A binder at this site has to meet charged, polar and greasy side chains on one largely helical surface. Charges and amides give up water when they are covered and generally need partners in return, while the hydrocarbon between them calls for a close fit in shape. The surface belongs to a transcriptional regulator from Weissella, and the binder is a nanobody.

The target sequence, possibly a single domain of the protein, is: MADKLDHILSDYFTGRLDANIKASELVKQFGQAINQRHLDMWLFQSHVIGSVLQLESEQHIKTFRARYGNHDSWDDVAIEASVDKRTCQRWRDSFKNKLKNVL

The starting nanobody is: QVQLQESGGGLVMTGGSLRLSCAVSGRTLVLKAVAWFRQAPGKEREFVSGMSWTLGSTYSADSVKDRFTISRDKTKNTVYLQMNSLKPEDTAVYYCAAALAFSVSLIRRPDEYDYWGQGTQVTVSS

Modelled complex:
């Protein structure tokens, strides 16, 4: 089952987070009220996730992009990475642990 | 962890054209925005043109929007600024910058950019 952080990561890697930010700012630009707290939250999420990803190897980043951006199964992600599924899931868990106390 | 290197600057006549390139290397998978800024002597750094890395949408300052076009080549991780109908007031050092977050309202702000190139000089003569 996907938790809240898995949903945020999916929004990050699919580009939906960027699209939400853009949509909110366009509504504001046309003079309509927006939820400023949501906009600030999305900007914060994008920056934090990007910052933590800078600490990850390129292989880890590609793994997370495949899982969260393309919605590939962990079995397919593991094949692409040429490692076993358990290894990919340990990379995911380590990555999510770095984010949990910030997000 | 992201490196930006500008090239393509130089001397050009008023009305001429020039294409700047920004080679982006390192951990480019995390980037959300890339932009060009410029700084003339004695002036503050100003936004020229920028783009969303993931959505592909582009944004330009009003003073250049009909003359400058930002684009990228995904296969080369290179961002371009095509500058047409150049004027003496376009004379400046041009900087490429990249950011970890994208926002339409923040894409224009220099302090929202995490990585910067060293700049390339563009000089437009009469």
């Amino acid at each position: 089952m996907a938790d809240k952080l898995d949903h945020i990561l999916s929004d990050y890697f699919t580009g939906r987070l960027d699209a939400n930010i853009k949509a909110s700012e366009l509504v504001k630009q046309f003079g309509q009220a927006i939820n400023q707290r949501h906009l600030d939250m999305w900007l914060f999420q994008s920056h934090v996730i990007g910052s933590v990803l800078q600490l990850e190897s390129e292989q880890h980043i590609k793994t997370f992009r495949a899982r969260y951006g393309n919605h590939d199964s962990w079995d397919d992600v593991a094949i692409e990475a040429s490692v076993d599924k358990r290894t990919c899931q340990r990379w995911r868990d380590s990555f999510k642990n770095k984010l949990k106390n910030v997000l | 962890q992201v490196q930006l290197q500008e090239s393509g600057g130089g001397l050009v006549m008023t009305g001429g054209s020039l294409r700047l390139s920004c080679a982006v290397s390192g951990r480019t998978l995390v980037l959300k925005a890339v932009a060009w800024f410029r700084q003339a002597p004695g002036k503050e750094r100003e936004f020229v043109s920028g783009m969303s890395w993931t959505l592909g949408s582009t944004y330009s300052a009003d003073s250049v929007k009909d003359r400058f076009t930002i684009s990228r080549d995904k296969t080369k991780n290179t961002v371009y600024l095509q500058m047409n109908s150049l004027k003496p007031e376009d004379t400046a050092v041009y900087y490429c910058a990249a950011a970890l977050a994208f926002s339409v309202s923040l894409i224009r702000r220099p302090d929202e950019y995490d990585y910067w190139g060293q700049g390339t000089q563009v000089t437009v003569s009469s």

All structures and changes in binding here come from computational prediction, with nothing measured at the bench. Numbering runs sequentially along each chain, without an antibody scheme.

At the outset, the nanobody's CDR1 loop reaches target Tyr12, Asp18 and the stretch around Leu53. CDR2 lies by target Asp18 and Lys22, and CDR3 spans target Glu25 and His47.

The first step puts tyrosine in place of Leu55 in CDR2 and glycine in place of Ser103 in CDR3, and predicted binding is weaker. Leu55 packs against target Asp18 and Lys22, and Ser103 hydrogen-bonds to target Glu25. The variant has no reliable pose, and either the bulkier ring or the missing hydroxyl could be responsible. The starting design stays.

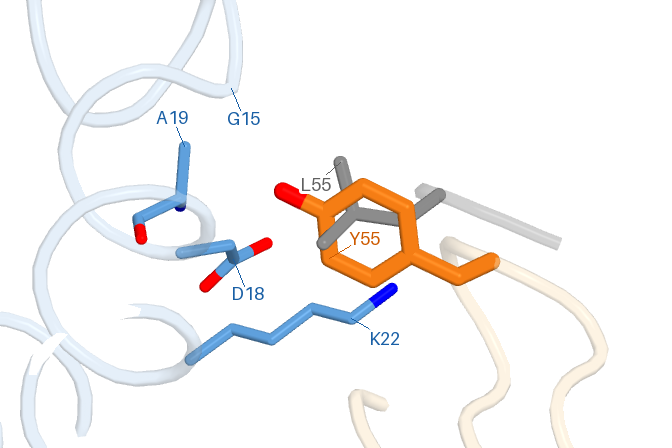
Tyrosine (orange) in place of Leu55 (gray), with target Asp18, Ala19 and Lys22 in blue. Throughout, dashed lines are the polar contacts of just the one model drawn; the text counts only contacts that most of the models share.

With serine in place of Val30 in CDR1 and glutamine in place of Ala101 in CDR3, predicted affinity is lower. The original residues rest against target Leu53 and His47, respectively. Polar replacements may suit these small nonpolar contacts poorly, but the new placement is uncertain and the two effects cannot be separated. Neither mutation is kept.

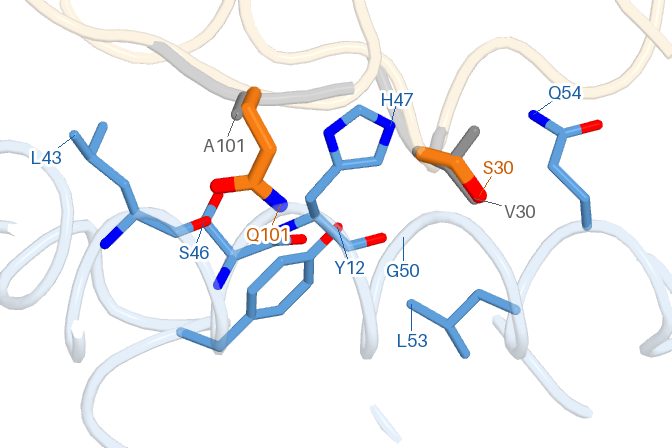
Serine in place of Val30 and glutamine in place of Ala101, laid onto the earlier pose near target His47, Gly50 and Leu53.

Lysine in place of Phe102 in CDR3 makes the modelled interface deteriorate. The phenyl ring lies against target Asp18 and Lys22. A lysine might pair with the aspartate, but it would also bring like charges together and give up a flat packing surface. No dependable pose emerges to test that idea, and phenylalanine remains.

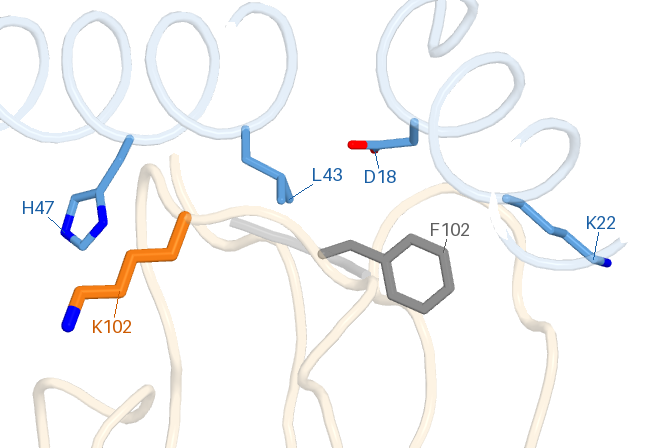
Lysine in place of Phe102, superimposed on the earlier pose beside target Asp18 and Lys22.

Next comes tyrosine in place of Lys32 in CDR1, which weakens predicted binding. Lys32 forms a salt bridge with target Asp18, hydrogen-bonds to the backbone of target Tyr12 and packs against both. A neutral ring cannot supply that charge, which may be why the variant finds no clear position. The lysine is retained.

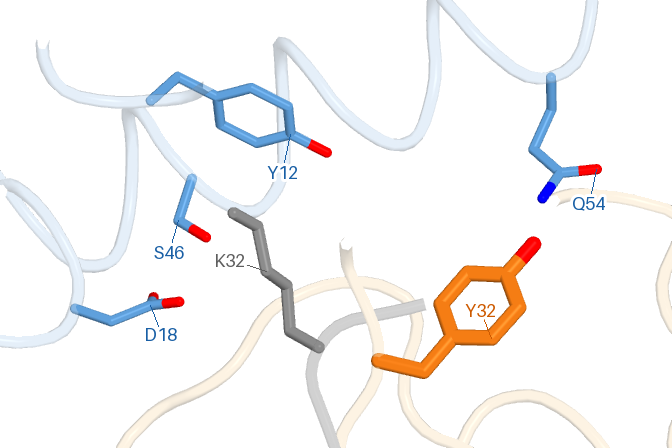
Tyrosine in place of Lys32, laid onto the earlier pose with target Tyr12 and Asp18.

Glutamine in place of Asp114 in CDR3 gives higher predicted affinity. The aspartate hydrogen-bonds to target His47, whereas the glutamine only grazes it, so the contacts do not explain the gain. Possibly a neutral amide is less costly to draw out of water. This becomes the best design so far.

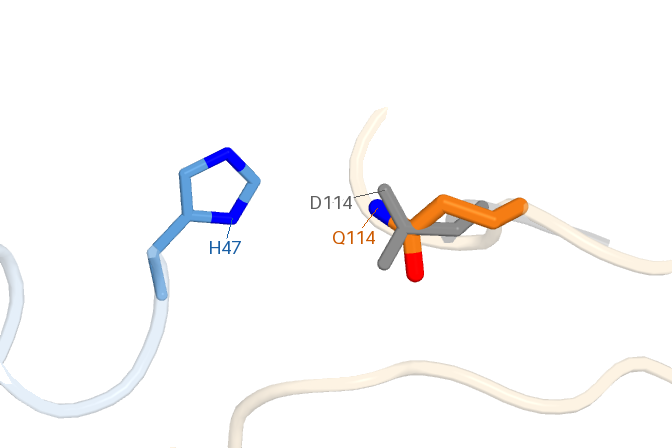
Glutamine in place of Asp114, next to target His47.

On that background, aspartate in place of Ser103 makes predicted binding much weaker. The serine hydroxyl can donate a hydrogen bond to target Glu25, while aspartate would set one carboxylate against another. Repulsion is a plausible cause, although the variant's geometry is unresolved. The mutation is dropped.

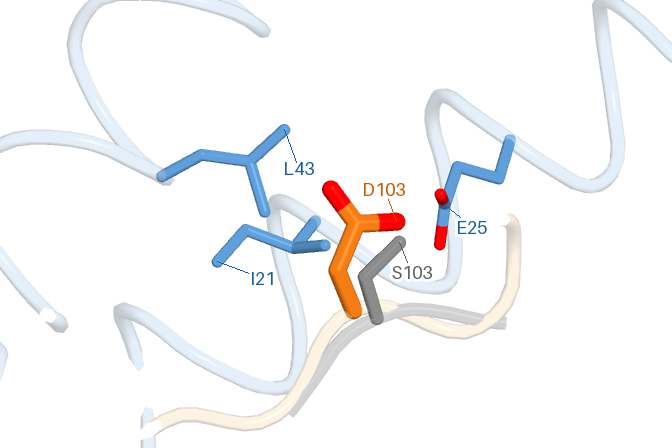
Aspartate in place of Ser103, overlaid on the earlier pose with target Ile21, Glu25 and Leu43.

With isoleucine in place of Val104 in CDR3, the modelled interface improves. Isoleucine keeps the valine's backbone hydrogen bond to target Glu25 and its packing against target Lys22 and Glu25, and it also reaches target Leu26. The extra carbon seems to extend an existing fit, even though binder Val30 loses touch with target Gln54. Ile104 is carried forward.

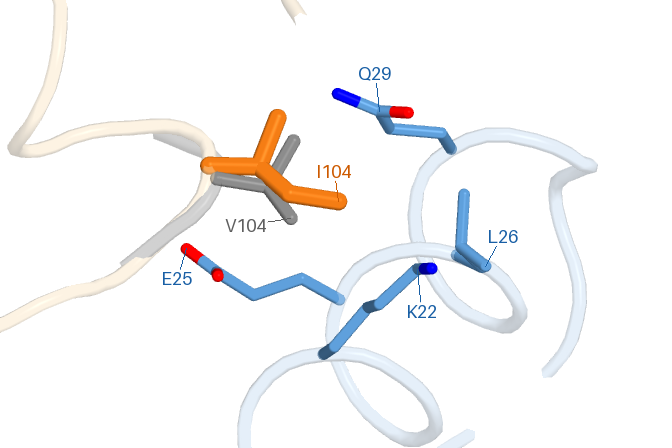
Isoleucine in place of Val104, among target Lys22, Glu25, Leu26 and Gln29.

Phenylalanine in place of Ser105 in CDR3 lowers predicted affinity sharply. Ser105 hydrogen-bonds to target Glu25 through both backbone and side chain, and the variant cannot be placed with confidence. In this background, the ring apparently fails to make up for the lost hydroxyl. The best design so far is unchanged.

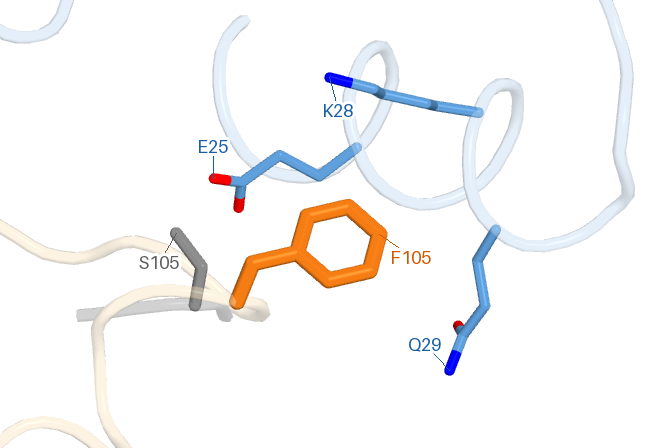
Phenylalanine in place of Ser105, with target Glu25, Lys28 and Gln29.

The next step combines methionine in place of Leu29 in CDR1 with phenylalanine in place of Ser105, and predicted binding is stronger. Where leucine touches target Ile61, Lys62 and Arg65, methionine lies against the more hydrophobic Phe13, Leu53 and Ile61. Phe105 trades the serine's hydrogen bonds for packing along target Glu25, Lys28 and Gln29.

Other contacts shift too. Binder Arg27 gains a salt bridge to target Glu58 and now packs against target Gln54 instead of bonding to its backbone. Binder Lys32 loses its hydrogen bond to target Tyr12, and binder Leu55 leaves target Asp18. Since Phe105 alone fares poorly, methionine makes the difference in this pairing, perhaps because its flexible chain lets the nanobody settle differently. Methionine alone is untested, and both mutations are kept.

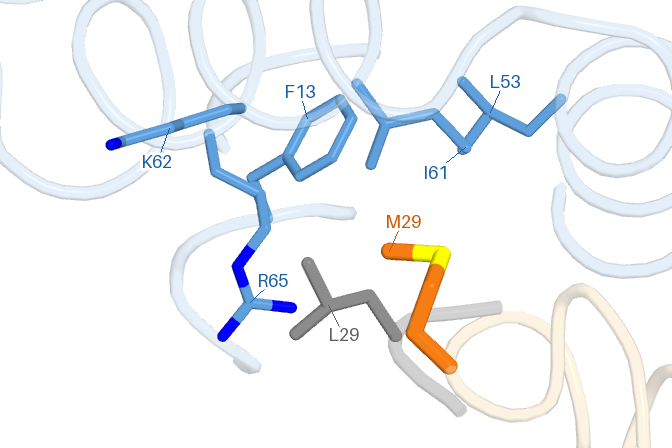
Methionine in place of Leu29, with target Phe13, Leu53, Ile61, Lys62 and Arg65.

Tryptophan in place of Val30, together with asparagine in place of Phe105, makes the modelled interface deteriorate markedly. Val30 now sits against target Gly50, Leu53 and Gln54, where an indole may not fit. Asparagine would offer less surface than phenylalanine to target Glu25, Lys28 and Gln29. There is no trustworthy pose, either mutation could be at fault, and both are discarded.

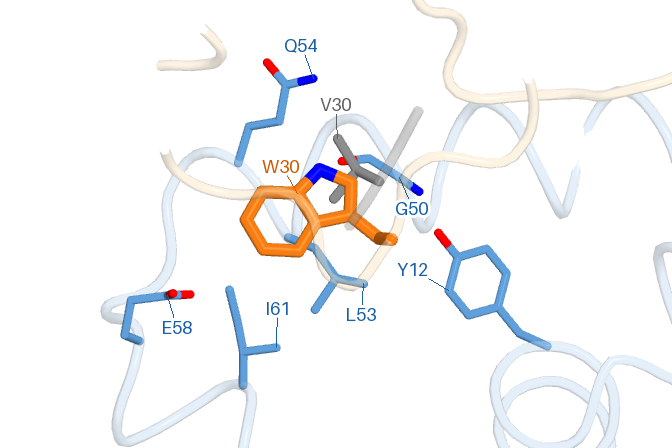
Tryptophan in place of Val30, near target Gly50, Leu53 and Gln54.

Glycine in place of Leu55 raises predicted affinity. By now the leucine touches only target Lys22, and glycine makes no lasting contact, while binder Ile104 picks up target Gln29. Removing the side chain may let neighbouring loops seat more comfortably, though the contacts offer only that hint. Gly55 joins the best design so far.

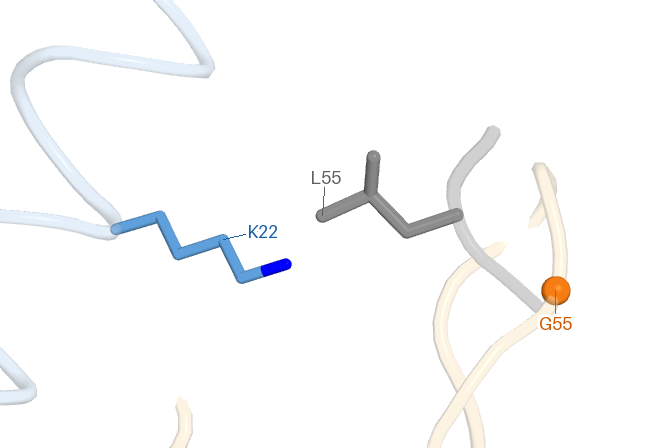
Glycine in place of Leu55, beside target Lys22.

With proline in place of Ile104, predicted binding is far weaker. Isoleucine packs against target Glu25 and Gln29 and, like valine before it, bonds to Glu25 through its backbone. Proline has no amide hydrogen to donate and restricts the loop, so that bond is probably lost, although no firm pose confirms it. Isoleucine stays.

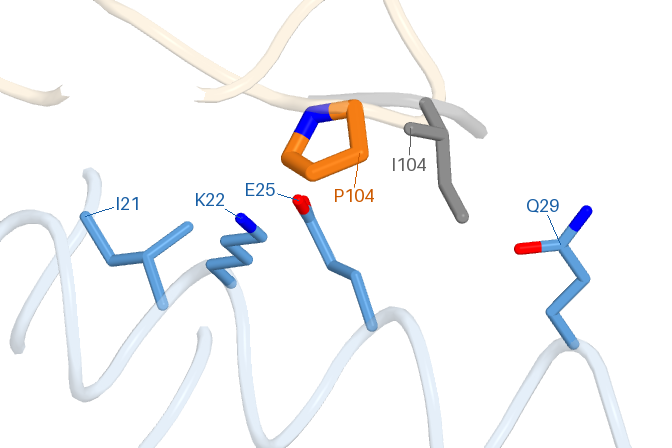
Proline in place of Ile104, with target Lys22, Glu25 and Gln29.

Tyrosine in place of Arg27 in CDR1 and aspartate in place of Glu112 in CDR3 together give much lower predicted affinity. Arg27 lies against target Gln54 and bonds to the backbone of target Glu56, while Glu112 hydrogen-bonds to target His47. Tyrosine may not reproduce the arginine's bond, and the shorter acid may fall short of the histidine. The complex is too uncertain to apportion blame, and neither is adopted.

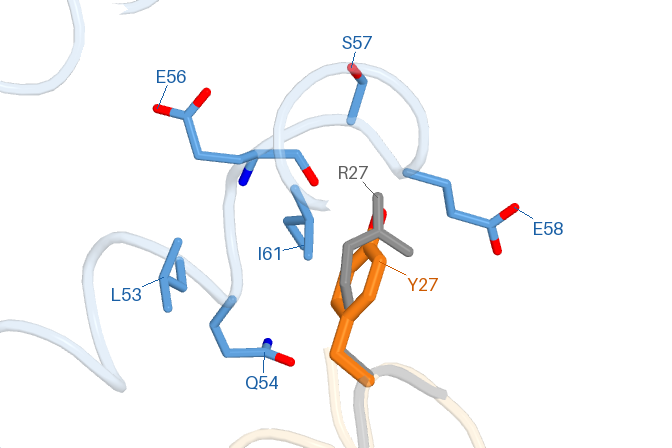
Tyrosine in place of Arg27, laid onto the earlier pose near target Gln54, Glu56 and Glu58.

Alanine in place of Ser103 greatly weakens predicted binding. Here the serine bonds to target Glu25 and touches target Leu43. Alanine removes only the hydroxyl, yet the nanobody no longer has a well-defined position, which suggests that this hydrogen bond matters a great deal. Serine is retained.

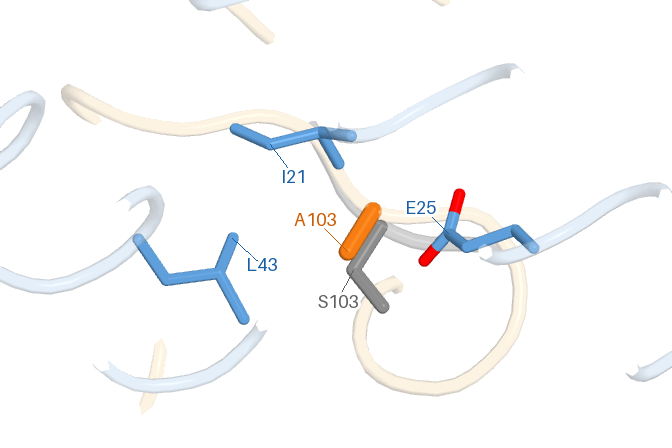
Alanine in place of Ser103, with target Ile21, Glu25 and Leu43.

With aspartate in place of Tyr115 in CDR3, the modelled interface deteriorates substantially. The tyrosine packs against target Gln54; aspartate hydrogen-bonds to it instead, and binder Met29 loses contact with target Leu53. The new bond seems to be poor compensation for the lost packing, and the mutation is set aside.

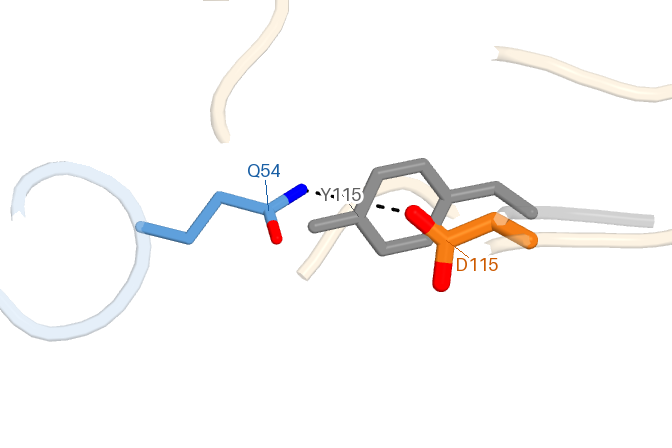
Aspartate in place of Tyr115, beside target Gln54.

Tyrosine in place of Ser103 leaves predicted affinity far lower. Tyrosine has a hydroxyl, but carries it at the far end of a ring, probably too distant to copy the serine's bond to target Glu25. The ring may also crowd target Leu43, though the variant's placement is unreliable. Ser103 remains.

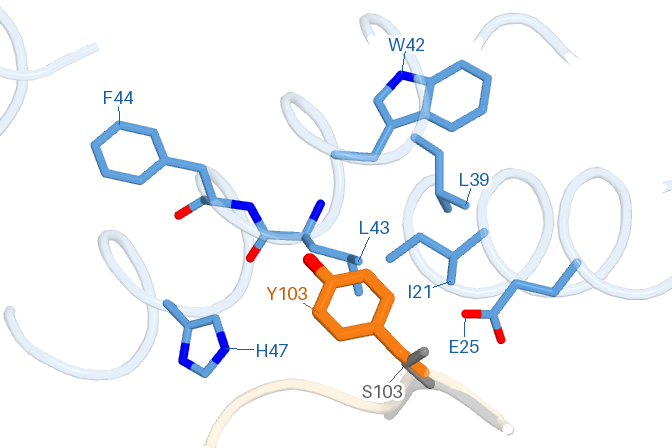
Tyrosine in place of Ser103, overlaid on the earlier pose among target Ile21, Glu25, Trp42 and Leu43.

The best design overall carries Met29, Gly55, Ile104, Phe105 and Gln114. Its interface is modelled with confidence, and its predicted binding is much stronger than that of the start.

Its sequence is: QVQLQESGGGLVMTGGSLRLSCAVSGRTMVLKAVAWFRQAPGKEREFVSGMSWTGGSTYSADSVKDRFTISRDKTKNTVYLQMNSLKPEDTAVYYCAAALAFSIFLIRRPDEYQYWGQGTQVTVSS

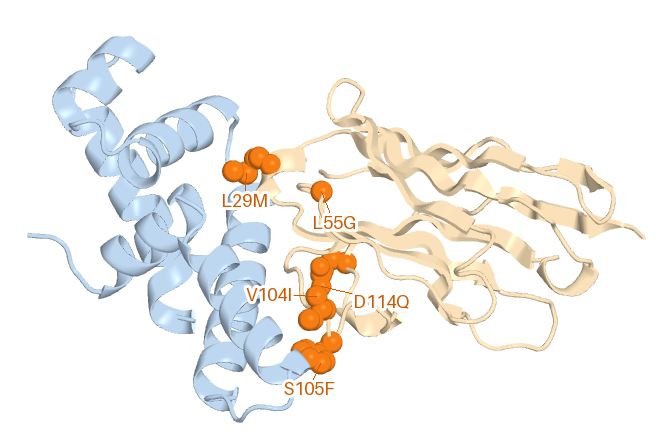
The whole final complex, with the target pale blue, the binder pale orange and the side chains that differ from the start as orange spheres.

Against this target, the predictions favor a CDR3 built around target Glu25. That means a small hydroxyl at binder position 103, where aspartate, alanine and tyrosine all fare badly, and a branched hydrophobic residue with a free backbone amide at 104. Phenylalanine at 105 is favored when paired with methionine at 29, which ends up against target Leu53 and Ile61. Binder Leu100 and Ala101 cover the target helix around His47, though Leu100 is never varied.

They also favor lysine at binder position 32, opposite target Asp18, and an aromatic ring at 115, against target Gln54. Phenylalanine is preferred to lysine at 102 in the starting design, although it is not among the final contacts. The evidence for keeping binder Arg27, Val30, Ala101 and Glu112 is less direct, since each is mutated only in a pair. Binder positions 55 and 114 can give up contact, with glycine and neutral glutamine preferred there. What the predictions discourage is a negative charge or a missing donor at 103, proline at 104, losing the salt bridge to target Asp18, and exchanging the ring at 115 for a short acid.